# A minibinder against 4-hydroxybenzoyl-CoA thioesterase

Our target was a 4-hydroxybenzoyl-CoA thioesterase from Alphaproteobacteria, possibly a single domain of the enzyme. The site combined the edge of a beta strand with a neighbouring helix and loops rich in aromatic residues.

Target sequence: MFKNTIKIPVEWGHCDPARIVFYPNYFSWFDQATRHLFDKAGLSYDIMHNEYKTLGFPLVDAQAEFISPTLFGDEIEVTSHISKWWRKTIEVSHEITNDGKTAVKGKEIRVWAVTDPDNPRKLKTKLIPEEFKLKFEKINTTV

We began with a 64-residue minibinder: MAKVTKRKGDMLITAELTEDGRLVHRLTFDKPVGKGIQRYFAQAKEVMKTDPEFKEIFREKRKR

In silico complex, binder last:
Amino acid sequence: MFKNTIKIPVEWGHCDPARIVFYPNYFSWFDQATRHLFDKAGLSYDIMHNEYKTLGFPLVDAQAEFISPTLFGDEIEVTSHISKWWRKTIEVSHEITNDGKTAVKGKEIRVWAVTDPDNPRKLKTKLIPEEFKLKFEKINTTV
Amino acid sequence: MAKVTKRKGDMLITAELTEDGRLVHRLTFDKPVGKGIQRYFAQAKEVMKTDPEFKEIFREKRKR
């Protein structure tokens, strides 16, 4: 399974006064981890834009399950992979570990989208090109 | 057993404390969000910091 891990030092700006990471910061970290997953696959957001003419995979839904707190001074790891492919959407799964123990589980639903040609302030969803999925799956088999 | 859902513009912000003590937090968007996603996360943070029902569900989680 193709996956990526990023390391994030927990800083005081991430925390509430009790030095516990305030929950919405995990969503920012999931978004960052998803970008790095595609970077590792050689299918960065720049490549998606320039070669596939897409705005990438905009976010539709994000979920986090909080198992144990993470604290100021911890170095957490966010491990990510694409857990599901649908016609237009993907599910990206995230696991945050702290000192080898799972602290948070996350899921993002993201959709393949382009700018609406009739209204450039709007997004239009489209099928994920089969060639894109095959290129990602080819990387998944070599690692 | 407690569940809170609040709307901020195009975003639904949900927190649920399950019977087995897990806190599940969810952001759902009316339309896909690409550019500007960090602004939505900041808005969710502000709502969750100031809303009494979110504050209560977080206090309940911390008692565990």

The binder's third strand paired with the target's strand through backbone hydrogen bonds to Val60, Ala62, Ala64 and Phe66, while its two helices covered the surface around the target's Phe22, Tyr23 and Phe27. Every structure here was predicted, and every outcome was computed from those models rather than measured. Each variant was built on the best design so far, the incumbent, and compared with it. Replacements always refer to the binder.

## The strand edge and helix packing

Our first variant, p.Arg22Trp, reduced predicted binding. On the pairing strand, arginine had formed a salt bridge with the target's Glu65. Tryptophan lay against Glu65 and Ile67, but the added surface apparently did not repay the lost charge pair.

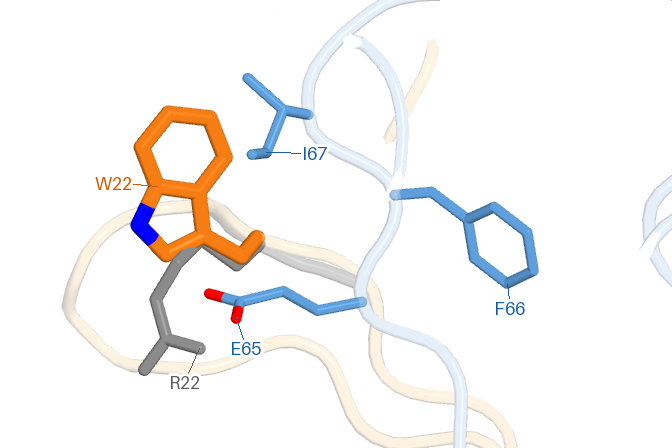
The p.Arg22Trp replacement beside target Glu65, Phe66 and Ile67, with the old side chain gray, the new one orange and target residues blue. The close-ups each come from a single predicted structure, whose polar contacts are dashed; only those that persist from model to model count as bonds in the text.

With p.Phe41Lys, in the first helix, predicted binding was reduced. The ring had rested on the target's Phe27, Ser28, Asp31 and Leu59, whereas lysine reached only Ser28, and nearby hydrogen bonds to target Ser28 and Asn25 disappeared. A flexible, charged chain was probably a poor filler for this largely nonpolar patch.

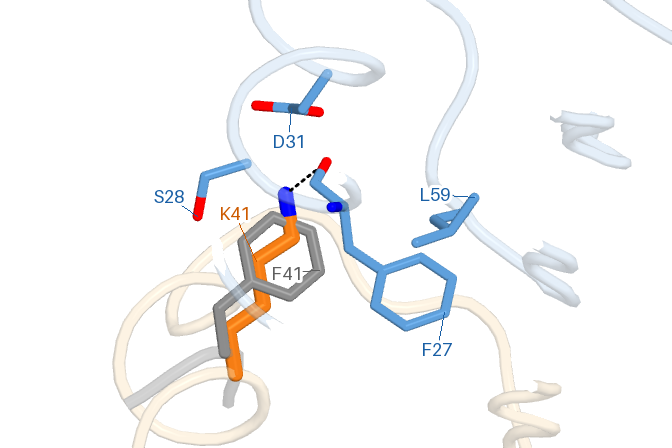
The p.Phe41Lys replacement with target Phe27, Ser28, Asp31 and Leu59.

In the second helix, p.Phe58Leu left predicted binding about the same. Leucine touched the target's Phe22 and Tyr23 just as phenylalanine had, suggesting that an aromatic ring was optional here.

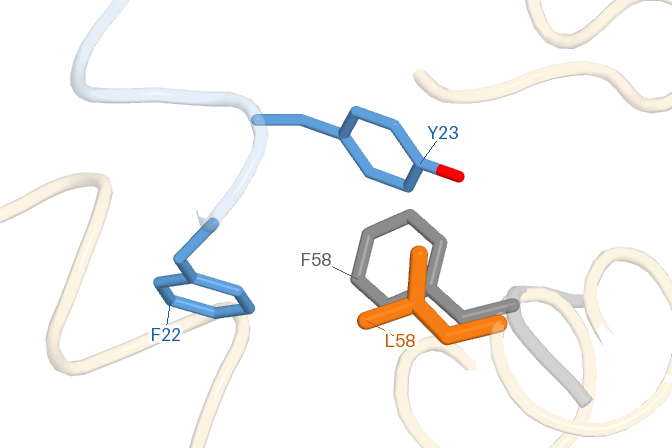
The p.Phe58Leu replacement against target Phe22 and Tyr23.

Combining p.Ile37Leu, p.Phe58Tyr and p.Arg62Ala also left predicted binding essentially unchanged. On the target, Leu37 kept Leu59 but left Asp31, Tyr58 kept Tyr23 but left Phe22, and Ala62 gave up the salt bridge to Asp16. Those contacts seemed dispensable, at least in this combination.

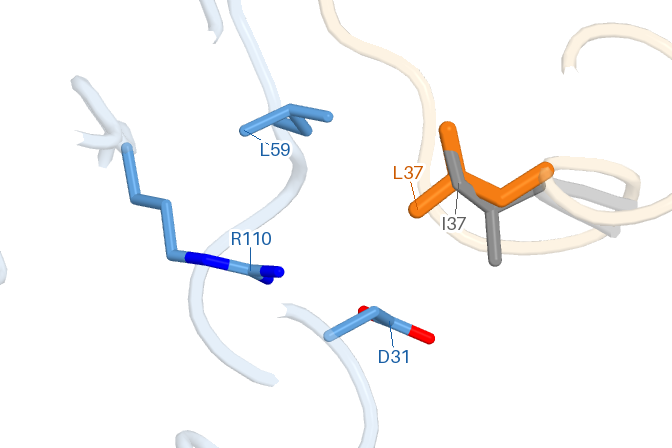
The p.Ile37Leu replacement near target Asp31, Leu59 and Arg110.

## The connecting loop and the helices

For p.Lys31Gly with p.Phe41His and p.Met48Gln, predicted binding was sharply reduced. The binder's loop residue Lys31 had only grazed the target, but Phe41 had covered the patch around target Phe27, and Met48 had rested on target Pro24. The variant could not be placed with confidence. Making both helix positions more polar may have been responsible, though no replacement was tested alone.

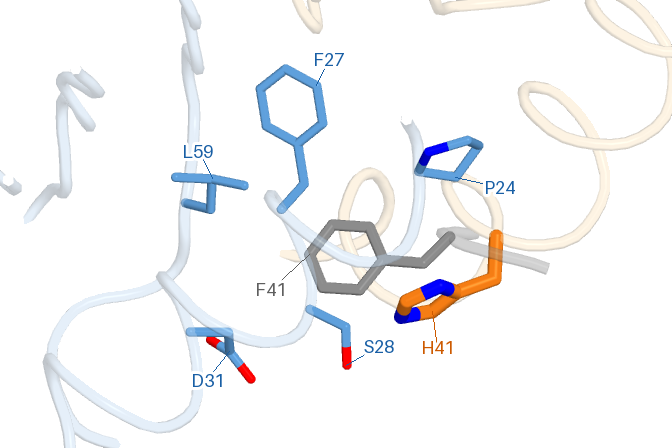
The p.Phe41His replacement with target Pro24, Phe27, Ser28, Asp31 and Leu59.

The single replacement p.Gly34Asn greatly reduced predicted binding. This loop glycine had only brushed the target's Pro58; asparagine made no lasting contact, and the binder shifted. The contacts did not explain so large an effect, but the loop may have needed glycine's small size or backbone freedom.

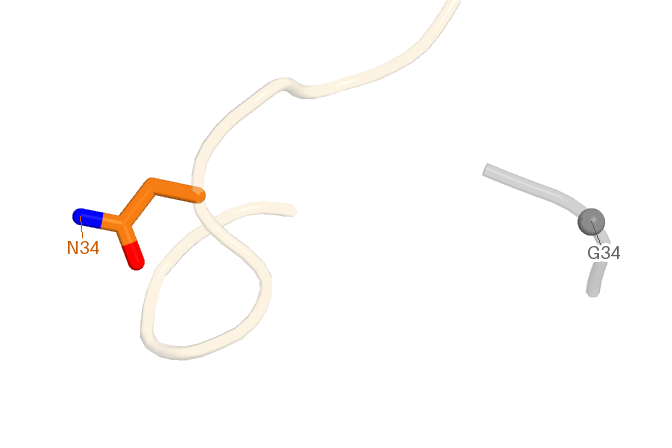
The p.Gly34Asn replacement, with the old binder laid onto the new pose and no target residue close enough to draw.

Next came p.Ile37Glu, p.Phe58Met and p.Lys61Arg, which together reduced predicted binding by a wide margin. Glu37 put a negative charge beside the target's Asp31, where isoleucine had packed. In a shifted pose, Met58 left target Phe22 and Tyr23 for Asp61, and Arg61 exchanged a hydrogen bond to the target's Phe66 backbone for a salt bridge with that same aspartate. Repulsion at position 37 was a plausible cause, but was not isolated.

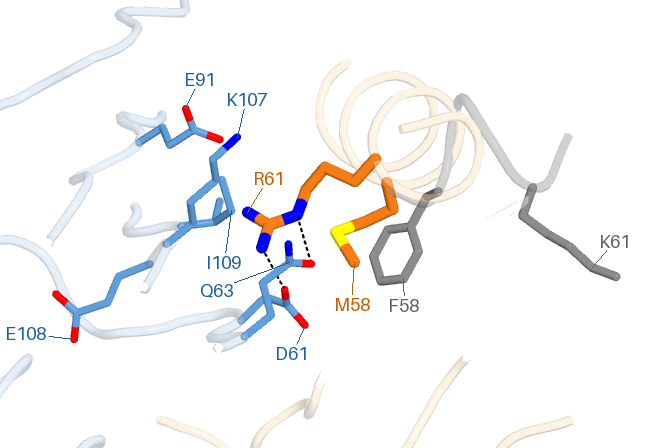
The p.Lys61Arg and p.Phe58Met replacements near target Asp61, Gln63 and Ile109, with the old binder laid onto the new pose.

## Polar side chains at the interface

Back on the strand, p.Arg22Lys left predicted binding unchanged. Lysine preserved both the packing and the salt bridge with the target's Glu65, so either positive side chain appeared to serve.

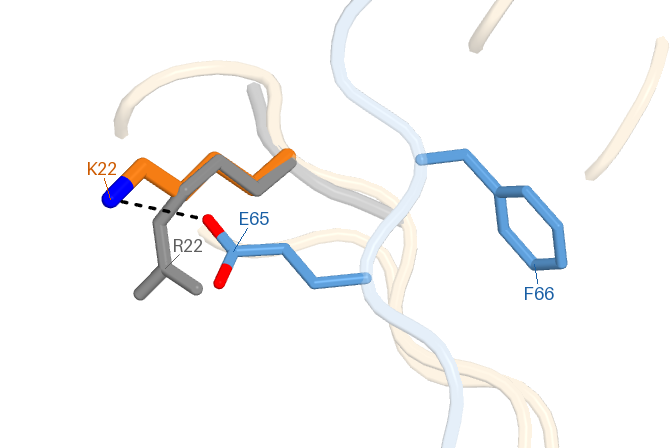
The p.Arg22Lys replacement beside target Glu65 and Phe66.

Predicted binding was likewise about the same with p.Gln38Glu, in the first helix. Glutamine had hydrogen-bonded to the target's Ser28 and Asp31. Glutamate kept the serine bond but faced Asp31 with a like charge, so an acid near that aspartate was not always costly.

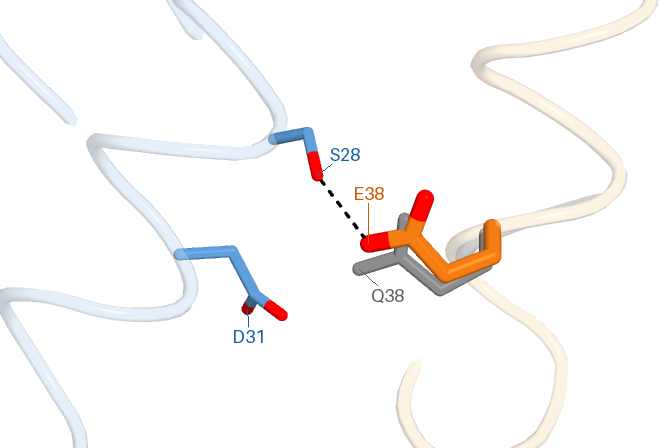
The p.Gln38Glu replacement with target Ser28 and Asp31.

The p.Arg22Tyr variant reduced predicted binding. Like tryptophan, tyrosine leaned on the target's Glu65 and Ile67 and lost the salt bridge. Together, these variants suggested that Glu65 wanted a polar partnership that packing alone could not replace.

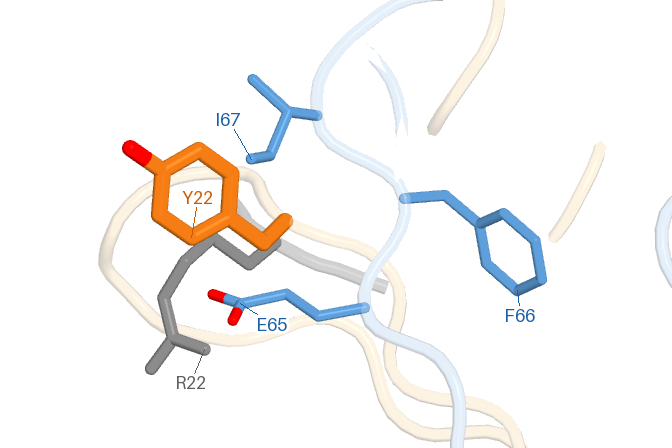
The p.Arg22Tyr replacement beside target Glu65, Phe66 and Ile67.

Removing a side chain with p.Lys61Gly left predicted binding unchanged. The hydrogen bond from this second-helix lysine to the target's Phe66 backbone vanished, so it probably contributed little. Our starting design was still the incumbent.

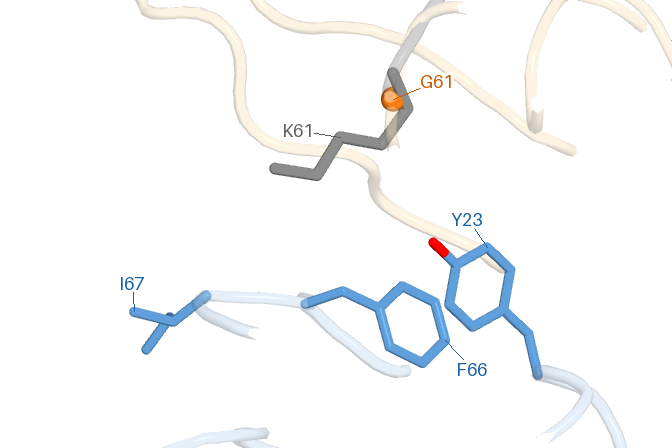
The p.Lys61Gly replacement near target Tyr23, Phe66 and Ile67.

## The surface around the target's Pro24 and Phe27

With p.Ala44Leu, predicted binding was improved. Alanine, in the first helix, had made no stable contact, whereas leucine reached the target's Pro24 and Phe27. Binder Met48 also gained contact with target Phe22, although Gln38 lost its bond to target Ser28 and Phe41 drew away from target Leu59. The larger side chain probably filled a nonpolar gap, and this variant became the incumbent.

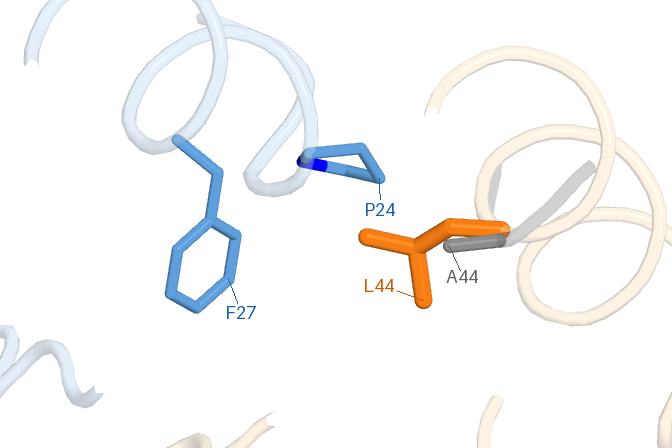
The p.Ala44Leu replacement against target Pro24 and Phe27.

Adding p.His25Tyr, p.Met48Val and p.Lys61Val left predicted binding about level. On the strand, Tyr25 kept histidine's contacts and added the target's Tyr23. Val48 still touched target Phe22 and Pro24, while Val61 lost the bond to the target's backbone. We kept none of these.

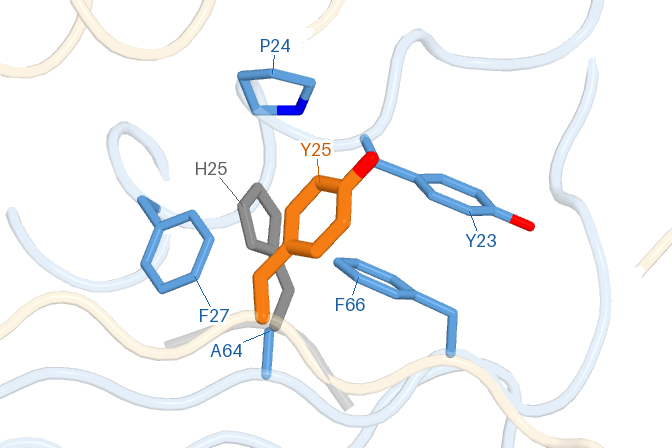
The p.His25Tyr replacement among target Tyr23, Pro24, Phe27, Ala64 and Phe66.

Further along the first helix, p.Lys49Arg also left predicted binding unchanged. Both long, positive side chains lay against the target's Phe22, and the incumbent stood.

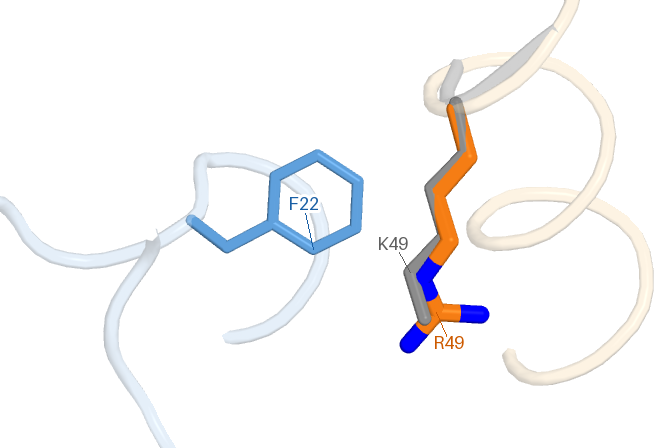
The p.Lys49Arg replacement beside target Phe22.

The combination of p.Arg22His, p.His25Ile and p.Gln38Met improved predicted binding. His22 traded the salt bridge for a hydrogen bond to the target's Glu65 and packed against Glu65 and Ile67, keeping a polar link that tryptophan and tyrosine had lacked. Ile25 added target Tyr23 to its contacts with Phe27 and Phe66, placing a nonpolar group among aromatic rings. Met38, like the glutamine in the incumbent, hardly met the target. We could not divide the credit, and all three replacements entered the new incumbent.

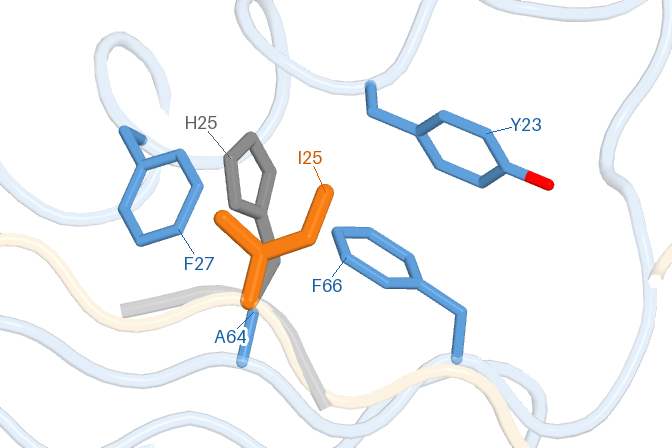
The p.His25Ile replacement among target Tyr23, Phe27, Ala64 and Phe66.

## The amino terminus and the pairing strand

Near the amino terminus, p.Ala2Asp left predicted binding unchanged. Neither residue made sustained contact with the target.

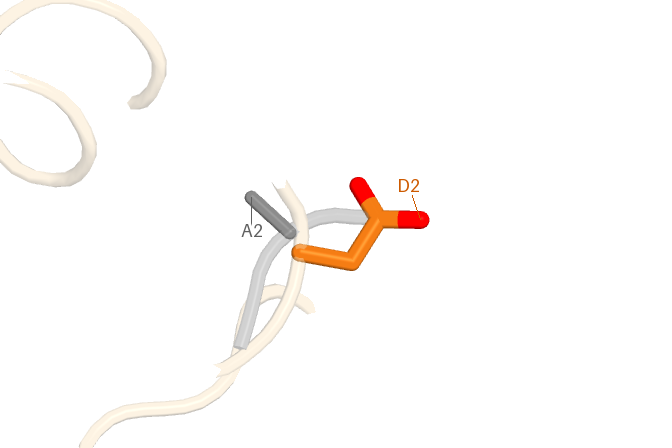
The p.Ala2Asp replacement, with no target residue close enough to draw.

Predicted binding stayed about the same with p.Arg26Tyr. This strand position lost its salt bridge to the target's Asp61 but still packed on Gln63, while binder Leu27 gained packing against target Ala62. This charge pair seemed replaceable, though the incumbent kept its arginine.

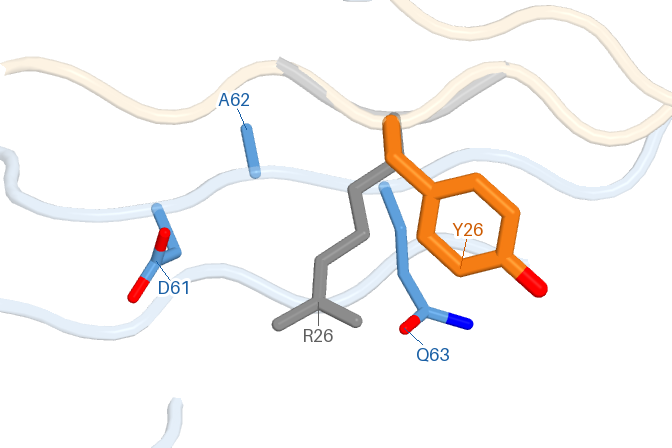
The p.Arg26Tyr replacement with target Asp61, Ala62 and Gln63.

Together, p.Leu23Ile, p.Ile25Val and p.Val33Asn reduced predicted binding. Ile23 retained leucine's contacts with target Tyr23 and Phe66, and Asn33, in the loop, kept the backbone bond to target Leu59. The shorter Val25 no longer reached target Tyr23. That loss may have mattered, but the other replacements could not be excluded.

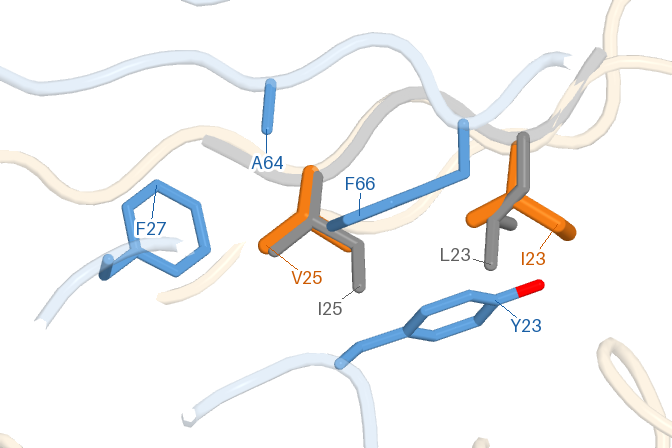
The p.Ile25Val and p.Leu23Ile replacements with target Tyr23, Phe27, Ala64 and Phe66.

## What this target asks of a binder

The best design carried p.Arg22His, p.His25Ile, p.Gln38Met and p.Ala44Leu. Its predicted binding was greatly improved over the start, and its interface was modelled with confidence.

Final sequence: MAKVTKRKGDMLITAELTEDGHLVIRLTFDKPVGKGIMRYFAQLKEVMKTDPEFKEIFREKRKR

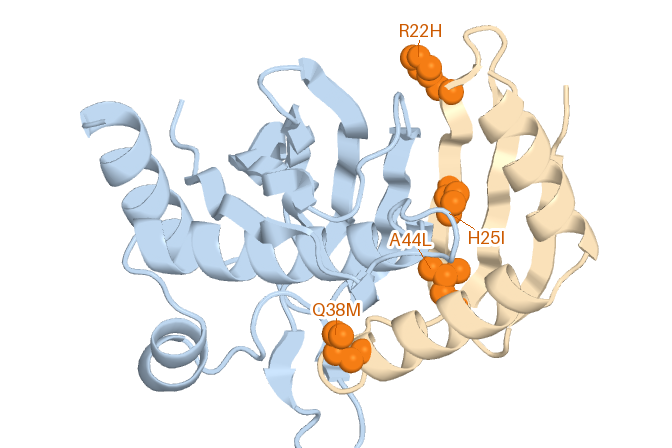
The whole final complex, with the target pale blue, the binder pale orange and side chains that differ from the start as orange spheres.

The predictions favored a binder that paired with the target's strand through positions 23, 25, 27 and 29 and covered the adjoining nonpolar surface. That meant leucine at 44 over target Pro24 and Phe27, phenylalanine at 41 and, less certainly, an isoleucine at 25 reaching target Tyr23. Nonpolar side chains at 37, 48 and 58 completed the cover, with some latitude in shape. Position 22 did best with a polar partner for target Glu65: arginine, lysine or, in the final combination, histidine. Binder positions 26, 38, 49, 61 and 62 tolerated the changes we saw, apart from the unresolved case of Arg61.

The predictions argued against tryptophan or tyrosine at 22, lysine at 41 and asparagine in place of the loop's Gly34. On weaker evidence, from combined replacements, they also discouraged an acid at 37 and making 41 and 48 polar together.